Mutating a minibinder against an RNA 2',3'-cyclic phosphodiesterase

The target is an RNA 2',3'-cyclic phosphodiesterase from Bacillaceae.

Target sequence: MRLFITINMSSQVKEEIVNLMPNIKLKFQGGRWVPKENMHITMLYLGEVPDEKLGSVDKAMFEAIKGIDPFELWVEGIGAFPNTKKPNILWAGVQGELKFLIKLYRQLLKEVQNEGLPYDAKPHFKPHLTLARKISTIANDDDIFLKTSSWRVDSLELYQSIFINGGVKYKRLLSKKF

Starting binder sequence: MPRYLVLESLDDDDEPVDDMNFDLSDLPELASFYPRMAPVFAEARALRASGVREGIFSVDGRRYEFRFF

This is the structural model for those sequences.
């Protein structure tokens, strides 16, 4: 199973982004735009994990949240990978109590390493919310402003992608509340 | 000559679940600090050297879509 770990994100914040999406779309051409239900902020991509290793993932997530108190984030700003002149991936920025998010990421990475699990180490951990992929051209350097309400981050979530009813859905396998 | 690498981590249905962006000149140093990414960066550099601009590859049970810019 290919697995990834996220932080929780409120449905209200996702809905706020969806309501702003039509205005954002006017500034770009092409792209596959991420539906509300698939909006997420990835902490760590694990890749292929054998079913018998799910206990090791559970343990890593449990240890990673120790000493982490709930904290506040919000979504603000728009950027692109590789850059705004050659936009391919369009993303929204993450703001708020970022020092706790980075601490949580570092603890998660350490505990995944201790369990011998597969993972992507992100040398430049840049928390973001992907809005669209395969944008073909044209940032009109523009007055698009994206800012959401804040939400309480208080869990790590483990997801698997599954193909159900002609679409991709993320199945939550584990949740570690802190 | 391409300068940037965009990597997307793929799920079981080859849908992207994570995005990464690298300056290609940083990859040798990043590989030394992040040994588990070293095989990923090595494959990306080999693909760049071969003239391939985009595609999909797998390393250690991890599957990526790549693009050079």
């Amino acid at each position: 199973m290919r697995l990834f770990i996220t932080i929780n994100m409120s449905s209200q914040v996702k809905e706020e982004i969806v309501n702003l999406m039509p205005n954002i779309k006017l500034k770009f051409q092409g792209g596959r735009w991420v539906p509300k239900e698939n909006m997420h902020i990835t902490m760590l991509y694990l890749g292929e994990v054998p079913d018998e290793k799910l206990g090791s993932v559970d343990k890593a997530m449990f240890e990673a949240i120790k000493g982490i108190d709930p904290f506040e984030l919000w979504v603000e700003g728009i950027g692109a990978f590789p850059n705004t002149k050659k936009p391919n991936i369009l993303w929204a920025g993450v703001q708020g109590e970022l020092k706790f998010l980075i601490k949580l990421y570092r603890q998660l990475l350490k505990e995944v390493q201790n369990e011998g699990l597969p993972y992507d180490a992100k040398p430049h951990f840049k928390p973001h919310l992907t809005l669209a992929r395969k944008i073909s051209t044209i940032a009109n350097d523009d007055d698009i402003f994206l800012k959401t309400s804040s939400w309480r981050v208080d869990s790590l979530e483990l997801y698997q992608s599954i193909f159900i009813n002609g679409g991709v859905k993320y199945k939550r396998l584990l949740s570690k509340k802190f | 000559m391409p300068r940037y690498l965009v990597l997307e981590s793929l799920d079981d249905d080859d849908e992207p679940v994570d995005d990464m962006n690298f300056d290609l000149s940083d990859l040798p140093e990043l590989a030394s600090f992040y040994p588990r990414m070293a095989p990923v960066f090595a494959e990306a550099r080999a693909l760049r050297a071969s003239g391939v601009r985009e595609g999909i590859f797998s390393v250690d049970g991890r599957r990526y879509e790549f693009r050079f810019f």

Every structure and outcome here is a computed prediction, untested by experiment.

The starting design is our incumbent, the design to beat. Its F69, on strand 4, rests against the target's P82 and N88. Following F69E, how does predicted binding compare with the incumbent's?

Prediction: It is far worse. The mutant cannot be placed reliably on the target. A charged carboxylate is probably a poor substitute for an aromatic ring lying against proline.

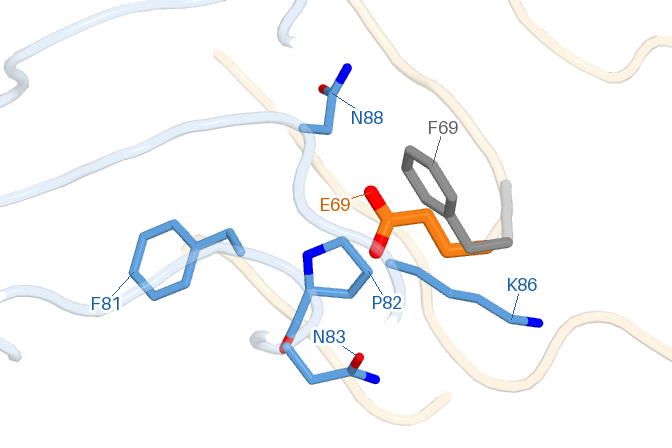
F69E laid onto the incumbent's pose near target P82 and N88, with the old side chain gray, the new one orange and target residues blue. The close-ups each come from a single predicted structure, whose polar contacts are dashed; the description keeps to bonds found in a majority of the models.

The binder's P2 sits in a loop and makes no lasting contact with the target. Is P2E expected to leave the target bound more firmly?

Prediction: Yes, more firmly, and this mutant becomes the incumbent. E2 makes no lasting contact either, so the contacts do not explain the gain.

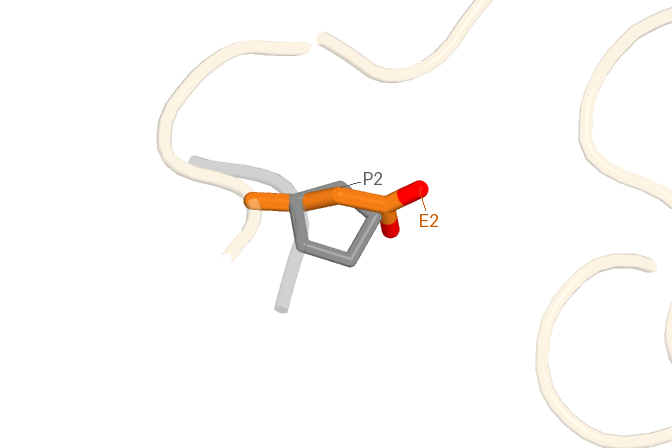
P2E, with no target residue near enough to draw.

The binder's loop residue E15 forms a salt bridge with target R32 and touches V168. Does E15L make this a better binder in the model?

Prediction: No, it is about the same, and we keep E15. Leucine still touches V168 but loses the salt bridge, while binder D18 is no longer close to the like charge of target D120. The bridge may be worth little, or these changes may cancel.

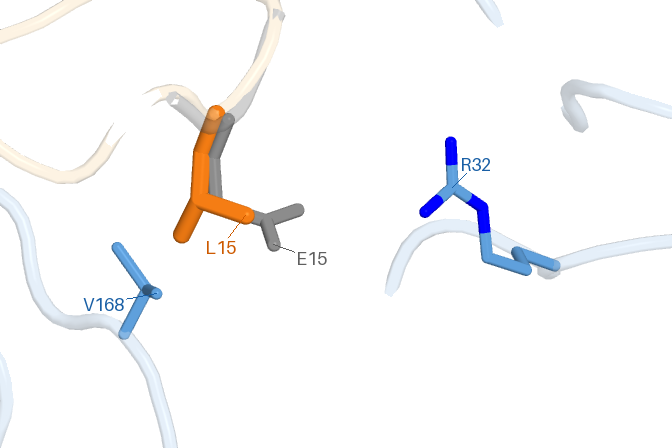
E15L beside target R32 and V168.

In the same loop, binder D12 lies against target M1 and R2, holding R2 through hydrogen bonds and a salt bridge, though it also sits near the negative E48. Does D12W compromise predicted recognition of the target?

Prediction: Yes, severely. No dependable binding arrangement emerges. Losing the pairing with R2 and having to house a bulky indole likely outweigh any relief from repulsion.

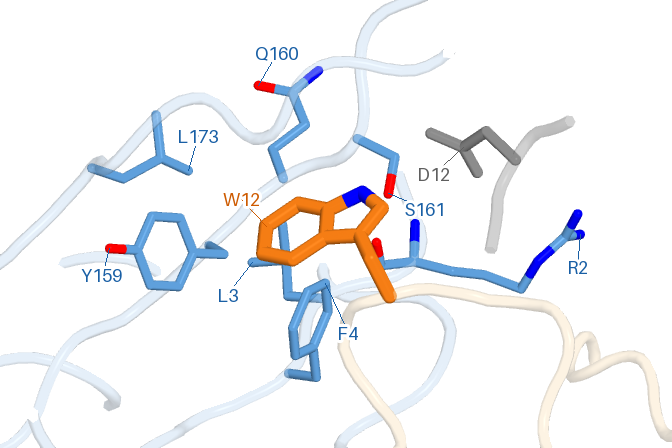
D12W laid onto the incumbent's pose, with target R2, F4 and S161.

On strand 2, binder D18 touches target T42 and pairs with K122, close to the like charge of D120. How does D18L compare with the incumbent in modelled binding?

Prediction: It binds far worse, and its position on the target is uncertain. The salt bridge to K122 may matter more than the repulsion, and leucine is an unlikely fit among charged neighbours.

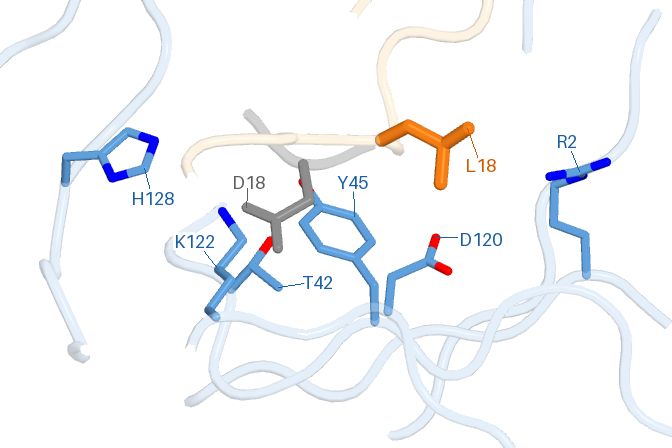
D18L among target T42, D120 and K122.

The binder's L10, on strand 1, hydrogen-bonds through its backbone to target R2 and Y45. Should we expect L10A to hold the target more firmly?

Prediction: No, far less firmly, with no trustworthy model of the complex. Alanine has the same backbone groups, so these contacts alone do not explain the loss. Perhaps leucine helps keep the strand in shape.

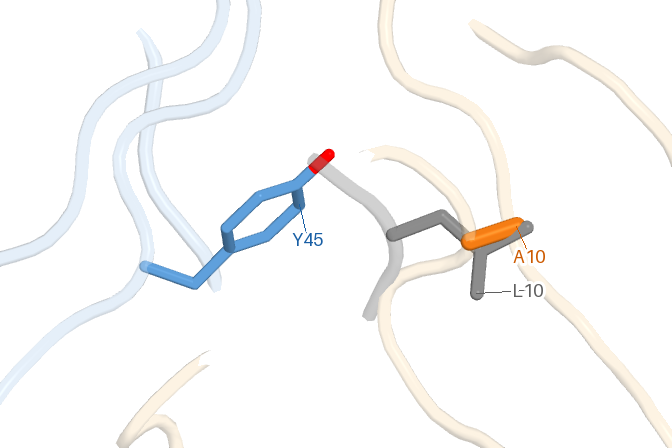
L10A overlaid on the incumbent's pose beside target Y45.

The binder's loop residue D14 forms a salt bridge with target R2. Does D14T improve predicted binding?

Prediction: No, it makes a much worse binder, one with no settled place on the target. Threonine is polar but neutral, which suggests that R2 calls for a negative charge here.

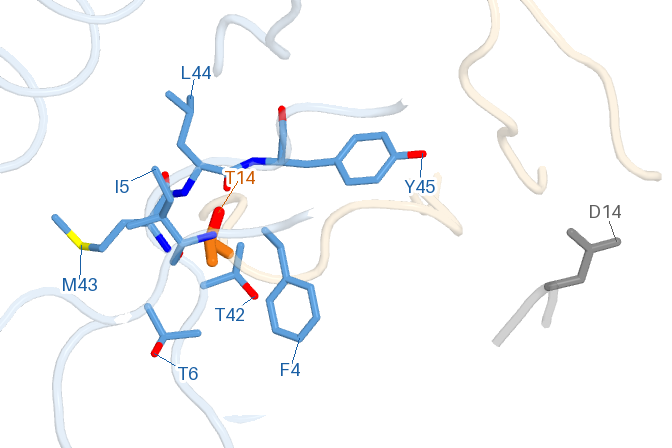
D14T laid onto the incumbent's pose, with target F4, T42 and Y45.

Just before strand 2, binder P16 leans on target R133 and hydrogen-bonds to it through the backbone. Does P16Y compromise recognition in the model?

Prediction: Yes, recognition is badly compromised, and the new contacts cannot be read with confidence. Proline restricts the backbone and may set up the entry into the strand, something a large, more flexible tyrosine would not do.

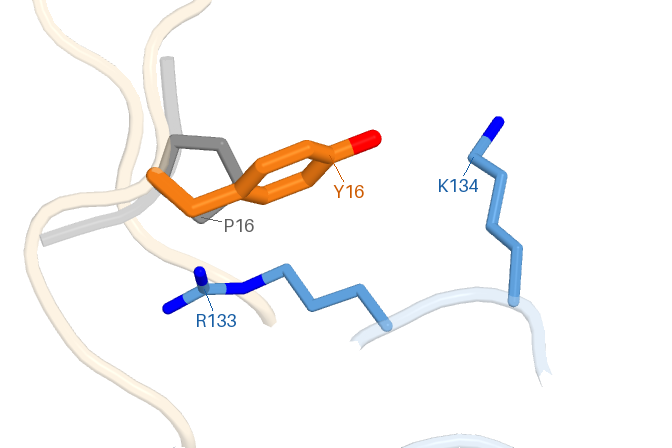
P16Y beside target R133 and K134.

The binder's N21, on strand 2, sits against target F81 and P82 and hydrogen-bonds to the backbone of P82. Following N21W, how does computed binding compare with the incumbent's?

Prediction: It is far weaker, and no convincing complex forms. Although these neighbours are hydrophobic, tryptophan is probably too large to reproduce asparagine's fit and hydrogen bond.

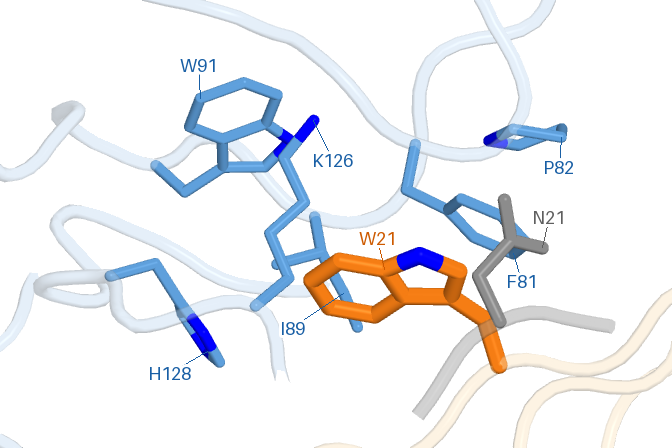
N21W near target F81, P82 and I89.

On strand 4, binder R62 touches target Y45, hydrogen-bonds to the backbone of Y119 and forms a salt bridge with D120. Is R62Y predicted to leave the target bound more firmly?

Prediction: No, less firmly. Tyrosine spreads over target Y45, L46, G47, Y119 and D120 and hydrogen-bonds to the backbones of L46 and Y119, and the binder's helices gain contacts too. But the salt bridge goes, as do the backbone hydrogen bonds from binder L10 and D11 to target R2 and the contact of binder D12 with target M1. Broader contact apparently does not repay disturbing the fit around R2.

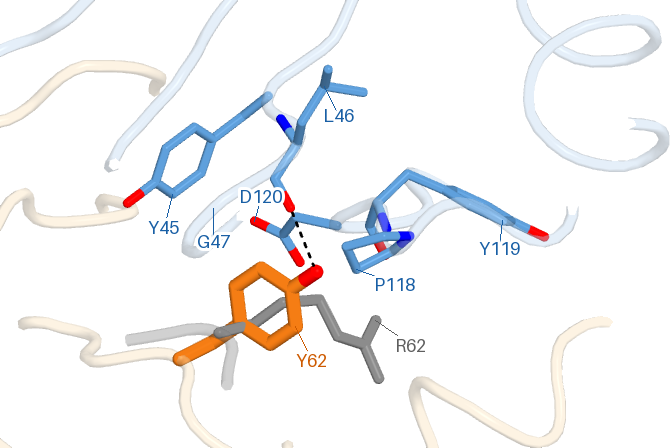
R62Y with target Y45, L46, G47, Y119 and D120.

The binder's loop residue D13 rests on target F163. Does D13F make this a better binder in the model?

Prediction: No, a far worse one. The mutant has no reliable pose, leaving no contacts to explain why. A purely hydrophobic ring seems not to be enough at this position.

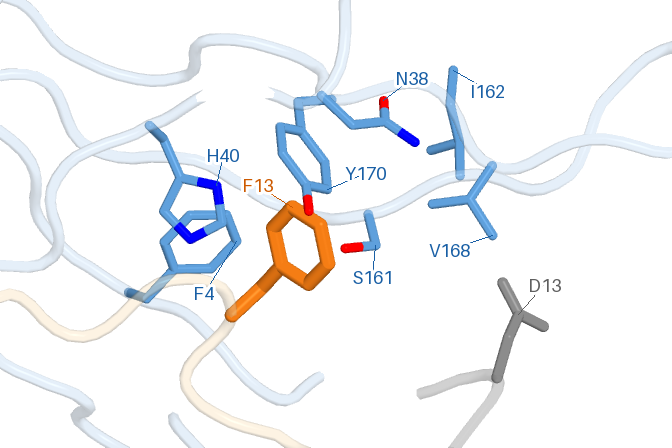
D13F laid onto the incumbent's pose, with target S161, I162 and V168.

Return to binder F69, which lies against target P82 and N88. Is F69Q expected to compromise recognition?

Prediction: Yes, recognition suffers. Glutamine still touches P82 and adds a hydrogen bond to the backbone of target K86, but it leaves N88, and binder M37 loses touch with target A121. Together with F69E, this suggests that the broad nonpolar ring serves the site better than a polar side chain.

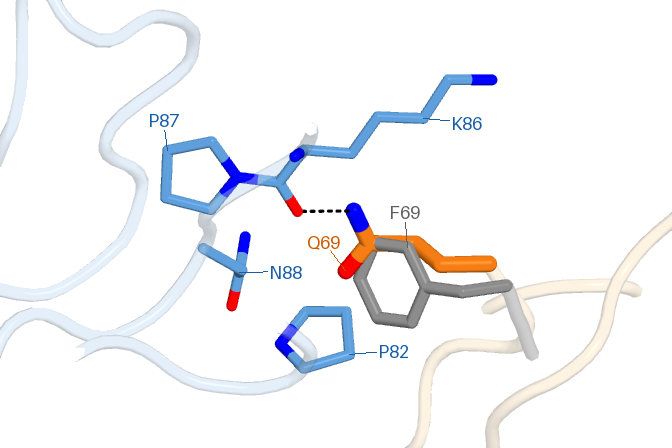
F69Q beside target P82, K86 and N88.

The incumbent still has D13 against target F163. Following D13V, how does its predicted binding change?

Prediction: It becomes far worse, and where the mutant sits is unclear. Like phenylalanine, valine has no side-chain group that can hydrogen-bond, which may be their shared shortcoming.

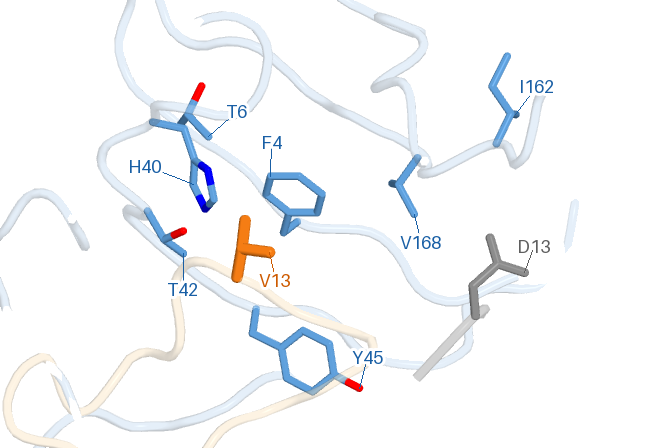
D13V overlaid on the incumbent's pose, with target F4, I162 and V168.

On strand 2, binder V17 nestles among target F4, Y45 and Y170, while its backbone hydrogen-bonds to H40 and T42. Would we expect V17F to grip the target more firmly?

Prediction: No, much less firmly. No credible bound arrangement is found. The space among those aromatic rings probably fits valine closely, so a larger side chain could push the backbone away from its partners.

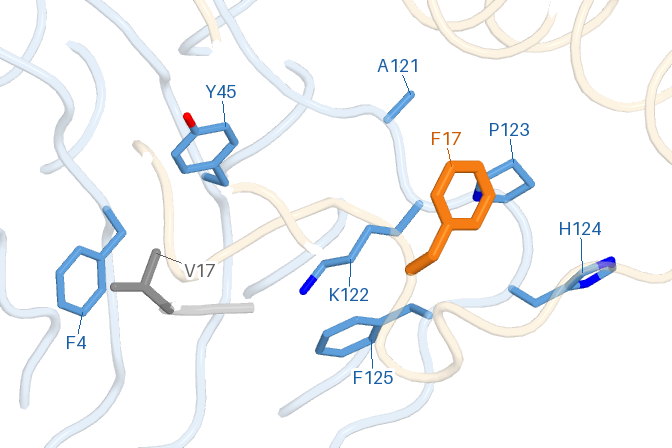
V17F laid onto the incumbent's pose, with target F4, Y45 and K122.

The binder's R36, on helix 2, touches target Y119 and hydrogen-bonds to it. Does R36I make for a better predicted binder?

Prediction: Yes, it does, and R36I joins P2E in the new incumbent. Isoleucine stays against Y119 without the hydrogen bond. Elsewhere, binder M20 comes to touch target D120, and binder D12 loses the hydrogen bond from its backbone to target R2. A compact hydrophobic group may suit the tyrosine ring better than a long, flexible, charged one.

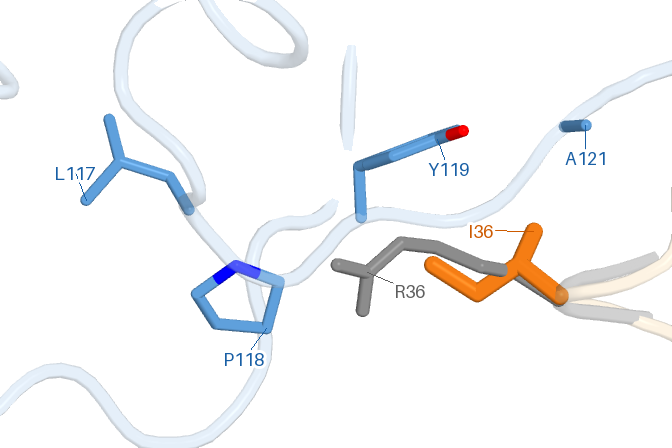
R36I near target P118, Y119 and A121.

In this incumbent, R62 lies against target Y45 and hydrogen-bonds to the backbone of Y119. With I36 now present, does R62Y compromise modelled recognition?

Prediction: Yes, and severely. This time the mutant cannot be positioned with confidence. Tyrosine loses in both backgrounds, suggesting that arginine's reach or charge suits the site, though the contacts do not tell us why this loss is larger.

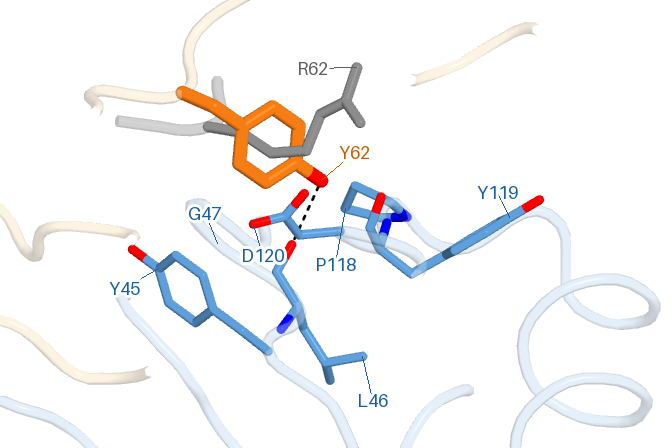
R62Y with target Y45, G47, Y119 and D120.

Consider binder D13 again, still resting on target F163. Following D13Y, how does predicted binding compare with the incumbent's?

Prediction: It is far better, and the mutation is kept. Tyrosine lies across target S161, I162, F163 and V168 and hydrogen-bonds to the backbone of F163, while binder I36 now also reaches target P118. The ring probably supplies packing while the hydroxyl anchors it, a pairing that neither phenylalanine nor valine offers. Those mutants lack R36I, however, so the comparison does not isolate the hydroxyl.

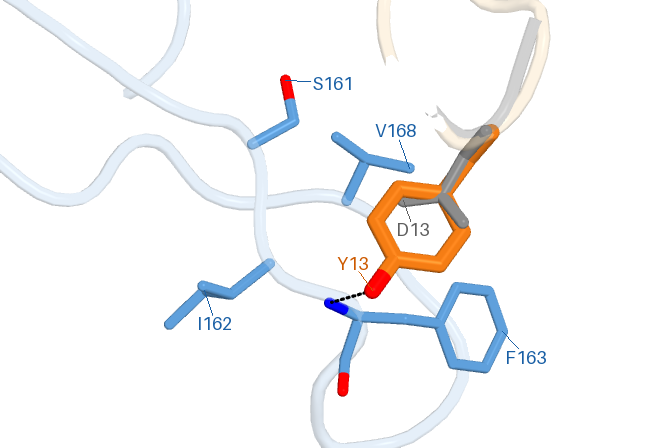
D13Y against target S161, I162, F163 and V168.

The best design overall carries P2E/D13Y/R36I. It is predicted to bind far better than the starting design, and its interface is modelled with confidence.

Final binder sequence: MERYLVLESLDDYDEPVDDMNFDLSDLPELASFYPIMAPVFAEARALRASGVREGIFSVDGRRYEFRFF

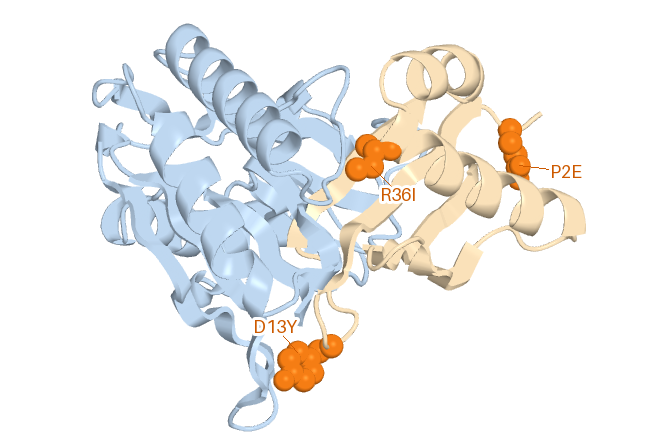
The whole final complex, with the target pale blue, the binder pale orange and the side chains of P2E/D13Y/R36I as orange spheres.

So what does this target want from a binder? The predictions favor an interface carried largely by the stretch from strand 1 through the loop into strand 2. There they favor aspartates at binder positions 12 and 14 for target R2 and at 18 for target K122. They also favor a small hydrophobic valine at 17 among target F4, Y45 and Y170, and a compact, hydrogen-bonding asparagine at 21 beside target F81 and P82. Binder L10 and P16 are worth keeping, possibly for the shape they give the backbone. Position 13 offers the largest gain, with a tyrosine that both packs and hydrogen-bonds around target F163.

Beyond that stretch, the predictions favor isoleucine at binder position 36 against target Y119, arginine at 62 by target Y45 and Y119, and phenylalanine at 69 on target P82 and N88. Glutamate at binder position 2 helps for no visible reason, and position 15 accepts leucine about as well as glutamate.

They argue against neutral replacements for the acids at binder positions 12, 14 and 18, bulky aromatics at 12, 16, 17, 21 and 62, purely hydrophobic side chains at 13, and polar ones at 69. Each warning rests on few substitutions, but together they suggest that extra contact improves predicted binding only when the existing fit is largely preserved.